The site on RcdA, the regulator of CtrA degradation from Oceanibaculum, posed a problem of mixed chemistry. An acidic loop ran into a helical surface where charged groups and serine hydroxyls lay among prolines and leucines. A binder had to cover the nonpolar patches while compensating the polar groups for any water it displaced. All structures and outcomes described here came from computation, and none was measured.

The target sequence was: MAILPIDRAYSEIFALLIEARDCVIDMRRRRGAHYAGSVDARASYEALRVTSRLTHAMAWVMVQKAVGSGEMTVQEARDERHRLGGQQVCLHEPEEDLDLPPHLDSLLSRSLAIYRRIERLDRQHGGGQHGGVPASH

The starting binder, a nanobody, was: DVQLVESGGGLVQAGGSLRLSCAASGFTFSRFNMYWGRQAPGKGREWVSGISGSGSSTAYASSVKGRFTISRDNAKNTLYLQMNNLKPEDTALYYCARRHRRGSAEYYWGQGTQVTVSS

A model of the two together, with the target as the first chain:
Amino acid sequence: MAILPIDRAYSEIFALLIEARDCVIDMRRRRGAHYAGSVDARASYEALRVTSRLTHAMAWVMVQKAVGSGEMTVQEARDERHRLGGQQVCLHEPEEDLDLPPHLDSLLSRSLAIYRRIERLDRQHGGGQHGGVPASH
Amino acid sequence: DVQLVESGGGLVQAGGSLRLSCAASGFTFSRFNMYWGRQAPGKGREWVSGISGSGSSTAYASSVKGRFTISRDNAKNTLYLQMNNLKPEDTALYYCARRHRRGSAEYYWGQGTQVTVSS
């Protein structure tokens, strides 16, 4: 009956990955119609950032699902390689005044929102199991 | 202060059409991408459509592509959403939105205008 937050996160991230694929396809189609320049390169970098956010978030979610199914122990899931990654790239926000296509611009906002939500969950799981070691600072 | 005021919602039969408007003030309208979002009962907010500041580029959620058309009139500081071939699943509170800043996860939202599509 109740849906775990992880299952909802999985569905949301998957839908965003499909949108990101469609966005990249549209951007490439427009380039084939007499379009080139530094704005295209910056847009391409931002599309990679969206993808990076979503793939890192999905990888974390899949680890949590594996724990829930018994395929992985809680101790195994705490391994550094299973923690949320990519913060240096994924938390970066582009400079203002970049004129991005509106779909990509929307995906940047939504991918950041879900990445930060997963980051908060990762801190809770990695920093202490339901009240283990209290975070200070 | 950024203000967004939506209008044009109402009750319409399936297959019908509506045109939503959003009056914008408190910022240089033409410099910002604008968006429509919606929230159906019991669901989270859903991105519907977006349009670039100049109006030259548009994008749509797959569920509305081909049926909805976003447009803007920068001289009137107004955003529009033409909704055709409406379906019961389009029933929602529709919001006009502008992002706080590029790449941010936060938006300015209007109060919304209700669209109800009956079978």

Residues were numbered sequentially along each chain, without an antibody scheme. Each variant was compared with its template, the best design up to that point.

Swapping Tyr107 to Trp in the binder's CDR3 left the ranking about the same. Either ring lay against target Ser109 and hydrogen-bonded to it, so the larger indole found no new partner. A few contacts elsewhere lapsed, including a hydrogen bond from binder Ser57 to target Arg30. The starting design remained the template.

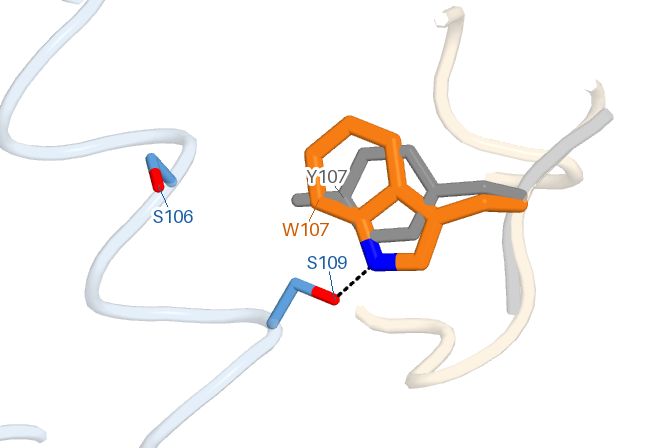
Tyr107 to Trp, with the old side chain in gray, the new one in orange, and target Ser106 and Ser109 in blue. These views use one predicted model apiece and draw its polar contacts as dashes; the text counts only contacts that most of the models share.

A variant combining Asn33 to Tyr in CDR1 with Ala59 to His in CDR2 ranked lower. In the template, Asn33 hydrogen-bonded to the backbone of target Leu100, and Ala59 rested on target His103. The variant could not be placed reliably on the target, so crowding by the larger rings remained only a possibility.

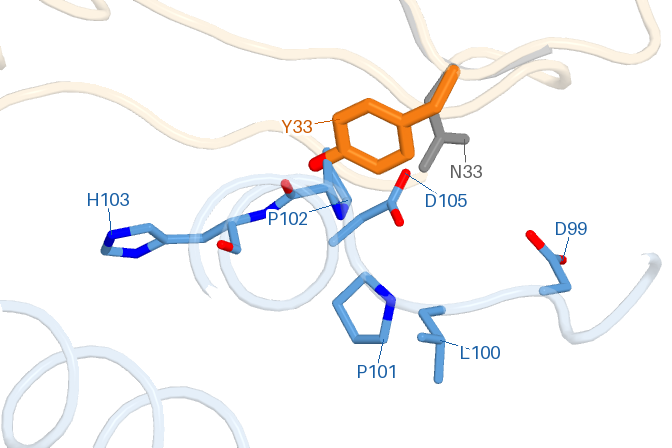
Asn33 to Tyr, overlaid on the template's pose beside target Leu100, Pro102 and Asp105.

Ser57 to Asp in CDR2, together with Arg99 to Ile in CDR3, ranked higher and became the template. Position 57 stayed against target Pro102 but lost its hydrogen bond to Arg30. Arg99 had made a salt bridge with target Asp105 and hydrogen bonds to that residue's backbone and to Ser109, whereas isoleucine simply leaned on Asp105. These losses did not explain the gain, and neither swap could be credited alone.

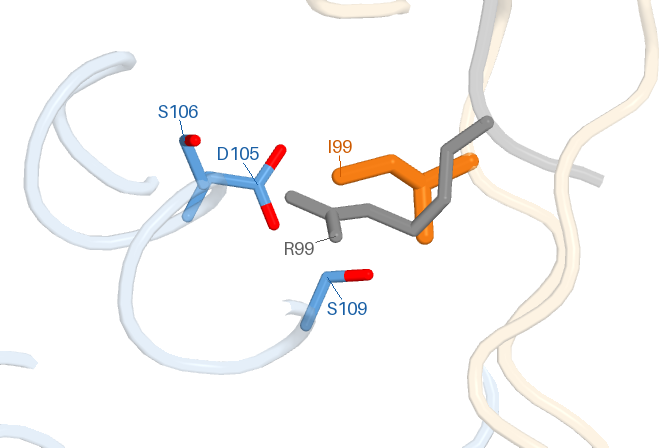
Arg99 to Ile, facing target Asp105, Ser106 and Ser109.

With Ile99 to Pro and His100 to Tyr in CDR3, the design ranked higher. Proline only grazed target Asp105, and neither residue at binder position 100 engaged the target steadily. New hydrogen bonds appeared elsewhere, from binder Tyr35 to the backbone of target Pro102 and from the backbone of binder Gly103 to target Asp105. Proline restricts backbone rotation, so the pair may have acted through loop shape. Both swaps were carried forward.

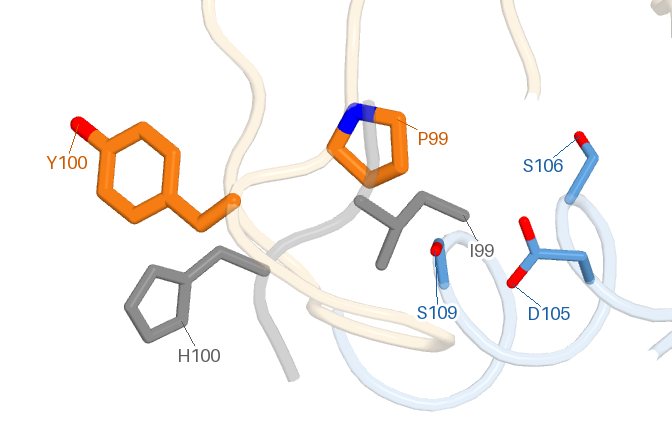
Ile99 to Pro and His100 to Tyr, with target Asp105, Ser106 and Ser109.

Pairing Ser52 to Gly in CDR2 with Ser104 to Asn in CDR3 lowered the rank. Glycine gave up most of serine's contact with target Pro102, while position 104 kept its backbone hydrogen bond to target Ser109. CDR3 also lost hydrogen bonds to target Leu98 and Asp105 and its contact with Leu112. Either swap could have been responsible.

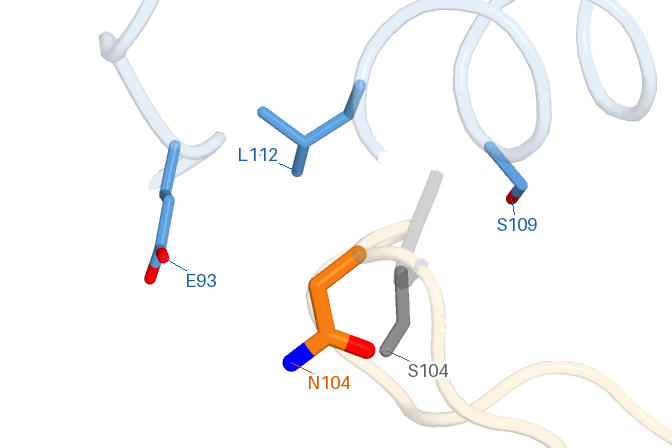
Ser104 to Asn, near target Glu93, Ser109 and Leu112.

The CDR2 swap Ile51 to Trp ranked far lower. Both residues only brushed target Pro102, but binder Asn33 lost its hydrogen bond to the backbone of target Leu100. The bulky indole may have disturbed the nanobody's own packing and shifted the neighboring CDR1.

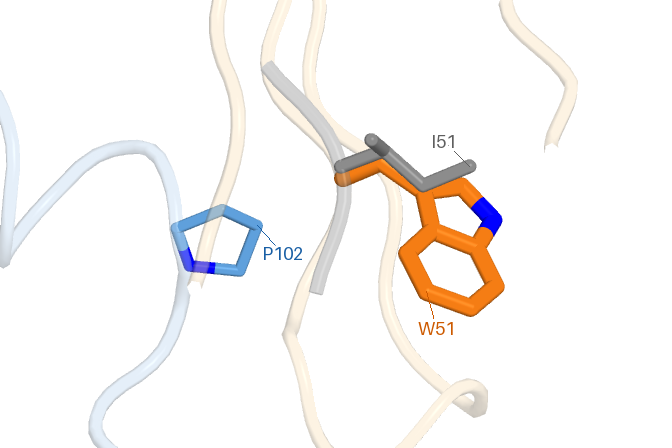
Ile51 to Trp, shown with target Pro102.

Ile51 to Met, made alongside Ser104 to Asp, ranked lower. The contacts offered no explanation, since position 51 still skimmed target Pro102 and the backbone at 104 still bonded to target Ser109. An added carboxylate near the acidic loop, or a poorer internal fit for methionine, might have carried a cost.

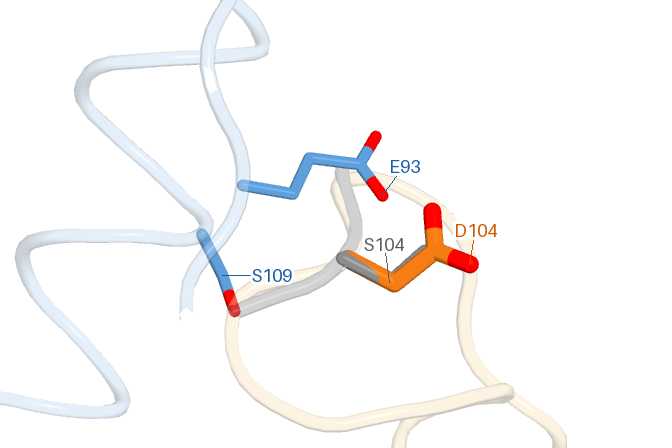
Ser104 to Asp, near target Glu93 and Ser109.

When Asp57 was swapped to Tyr, the variant ranked far lower. In the current template, this aspartate formed a salt bridge with target Arg30 as well as touching Pro102. Tyrosine lay against both target residues but could not pair charges, which suggested that negative charge was worth more here than aromatic surface.

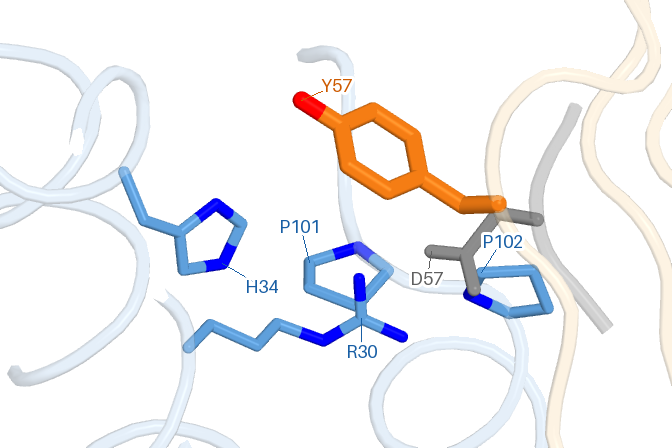
Asp57 to Tyr, among target Arg30, His34, Pro101 and Pro102.

Ile51 to Val with Tyr107 to Leu ranked about level with the template, which was retained. Valine, branched like isoleucine, remained marginal to target Pro102. Leucine covered target Ser109 without tyrosine's hydrogen bond. CDR3 gained contacts along the acidic loop while some other hydrogen bonds disappeared, so gains and losses may have balanced.

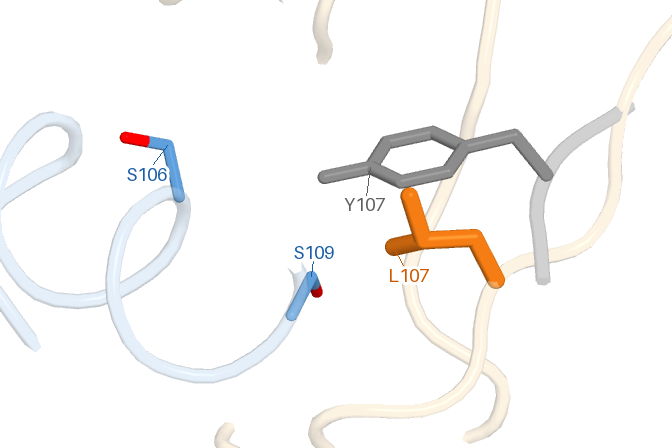
Tyr107 to Leu, opposite target Ser106 and Ser109.

Swapping Arg102 to Pro in CDR3 gave a design that ranked higher and became the template. Arginine had hydrogen-bonded to the backbone of target Glu96 and Leu98 and lain along Leu98 and Leu100. Proline touched only Glu96. The smaller footprint did not account for the gain, but replacing a long, flexible, strongly hydrated side chain may have reduced the predicted cost of binding.

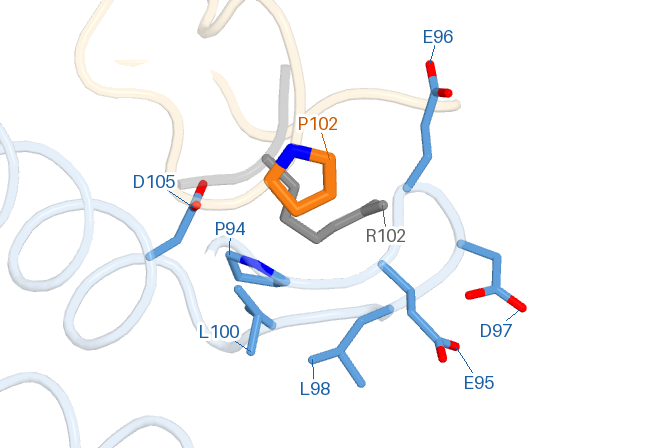
Arg102 to Pro, beside target Glu96, Leu98 and Leu100.

Binder Pro102 to Val made little difference to the ranking and was not adopted. Valine kept the contact with target Glu96 and also reached Pro94 and Leu100. This tie suggested that a compact nonpolar side chain mattered more than proline's particular rigidity.

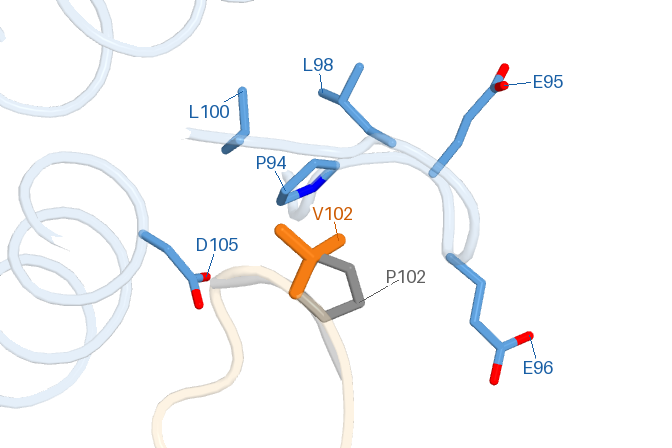
Binder Pro102 to Val, beside target Pro94, Glu96 and Leu100.

The CDR2 pair Gly50 to Val and Ala59 to Lys ranked lower. Valine pressed on target Pro102, which glycine had scarcely reached, while binder Tyr35 lost its packing against target Pro102 and Asp105. Lysine kept alanine's contact with target His103 but brought positive charge close to Arg30. Repulsion, crowding or both could have outweighed the contacts gained.

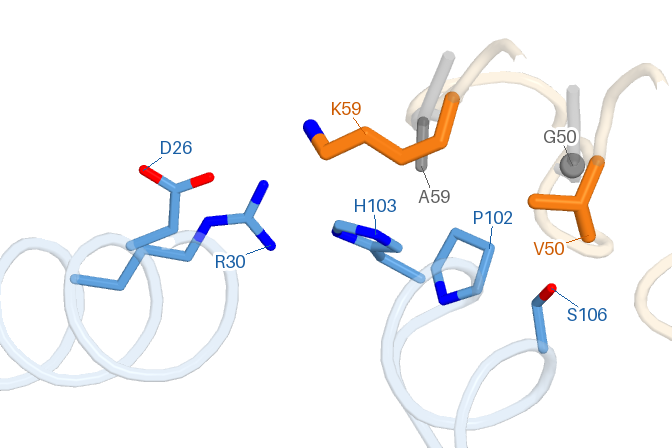
Gly50 to Val and Ala59 to Lys, with target Arg30, Pro102 and His103.

Tyr35 to Ser in CDR1 ranked about the same, and the template kept its tyrosine. The ring had covered target Pro102, Asp105 and Ser106, with hydrogen bonds to the first two, whereas serine made no lasting contact. Binder Pro102 newly met target Leu100, but the contacts did not explain why so large a loss was tolerated.

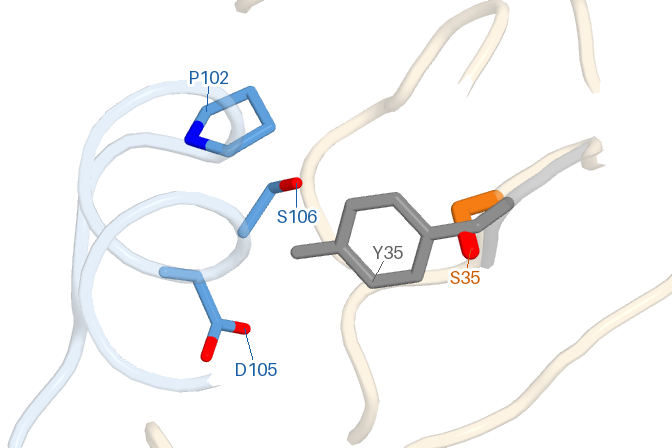
Tyr35 to Ser, facing target Pro102, Asp105 and Ser106.

The ranking was essentially unchanged by Asn33 to His with Ala59 to Thr. Histidine preserved the hydrogen bond to the backbone of target Leu100 and traded the one to Asp105 for packing against Asp105 and Pro102. Threonine touched target Pro102 as well as His103. Both positions evidently accepted modest growth, though neither swap was kept.

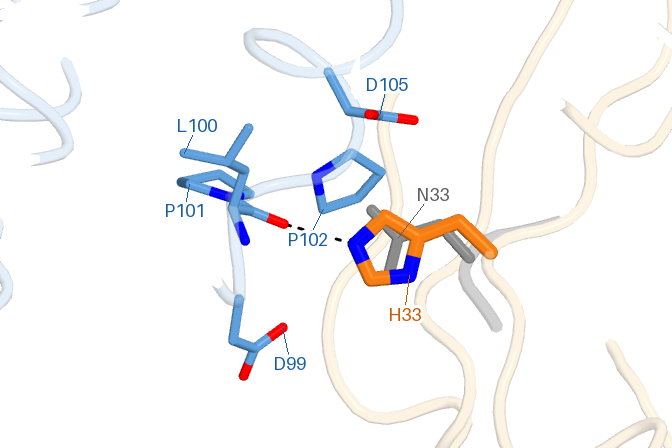
Asn33 to His, near target Leu100, Pro102 and Asp105.

A variant carrying Gly103 to Trp in CDR3 ranked far lower. The glycine backbone had hydrogen-bonded to target Asp105, and with tryptophan no dependable arrangement of the complex emerged. Glycine probably allowed a close approach or a backbone turn that the large residue could not reproduce.

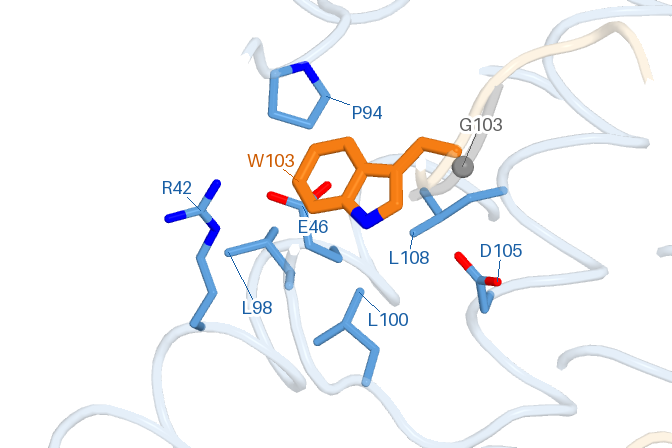
Gly103 to Trp, with target Leu98, Leu100, Asp105 and Leu108.

Binder Pro102 to Arg, combined with Tyr107 to Phe, ranked lower. Arginine exchanged proline's packing on target Glu96 for hydrogen bonds to the backbone of Glu96 and Leu98. Phenylalanine stayed on target Ser109 but lacked the hydroxyl to bond with it. The result agreed with the earlier preference for proline over arginine, although phenylalanine's share could not be separated.

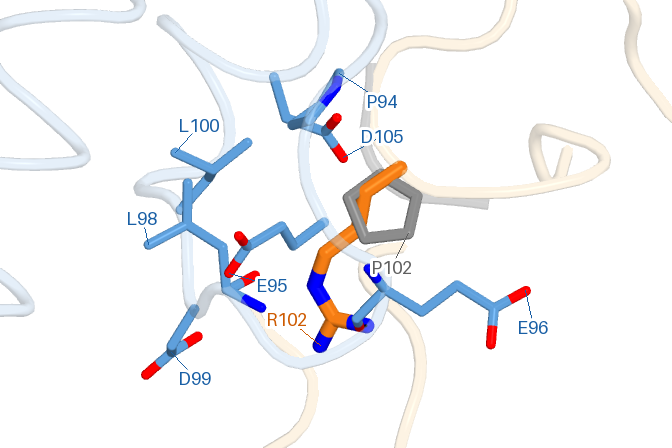
Binder Pro102 to Arg, beside target Glu96, Leu98 and Leu100.

The best design overall carried Ser57 to Asp, Arg99 to Pro, His100 to Tyr and Arg102 to Pro. It ranked far higher than the start, and its interface was predicted with confidence.

Its sequence was: DVQLVESGGGLVQAGGSLRLSCAASGFTFSRFNMYWGRQAPGKGREWVSGISGSGSDTAYASSVKGRFTISRDNAKNTLYLQMNNLKPEDTALYYCARPYRPGSAEYYWGQGTQVTVSS

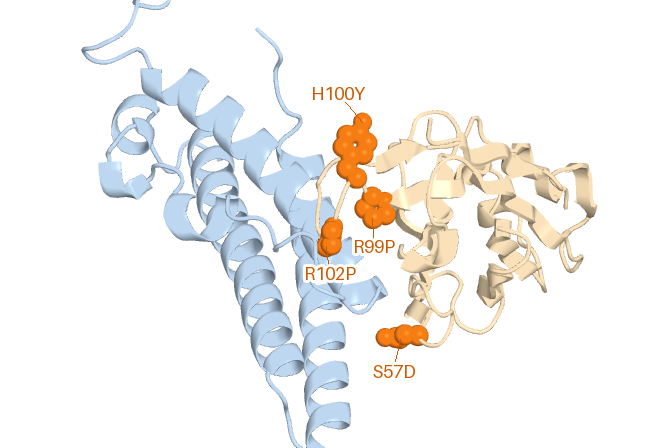
The whole final complex, with the target in pale blue, the binder in pale orange and side chains that differ from the start as orange spheres.

The predictions favored a binder that gathered around target Pro102, Asp105 and Ser109, with flanking salt bridges from binder Asp57 to target Arg30 and from binder Arg101 to target Glu93. Binder Ser52 and a small residue at 59 covered target Pro102 and His103, while a polar residue at 33 bonded to the backbone of target Leu100. Binder Trp47 and Ala105, neither of them varied, packed against the helical surface. In CDR3, the preferred combination was Pro99 with Tyr100, a compact nonpolar residue at 102, and Gly103 and Ser104 offering their backbones to target Asp105 and Ser109. Binder Tyr35 and Tyr107 appeared replaceable despite their contacts. The predictions weighed most heavily against tryptophan at binder positions 51 and 103 and tyrosine at 57. They also disfavored arginine at 102 and, less certainly, positive charge at 59 beside target Arg30.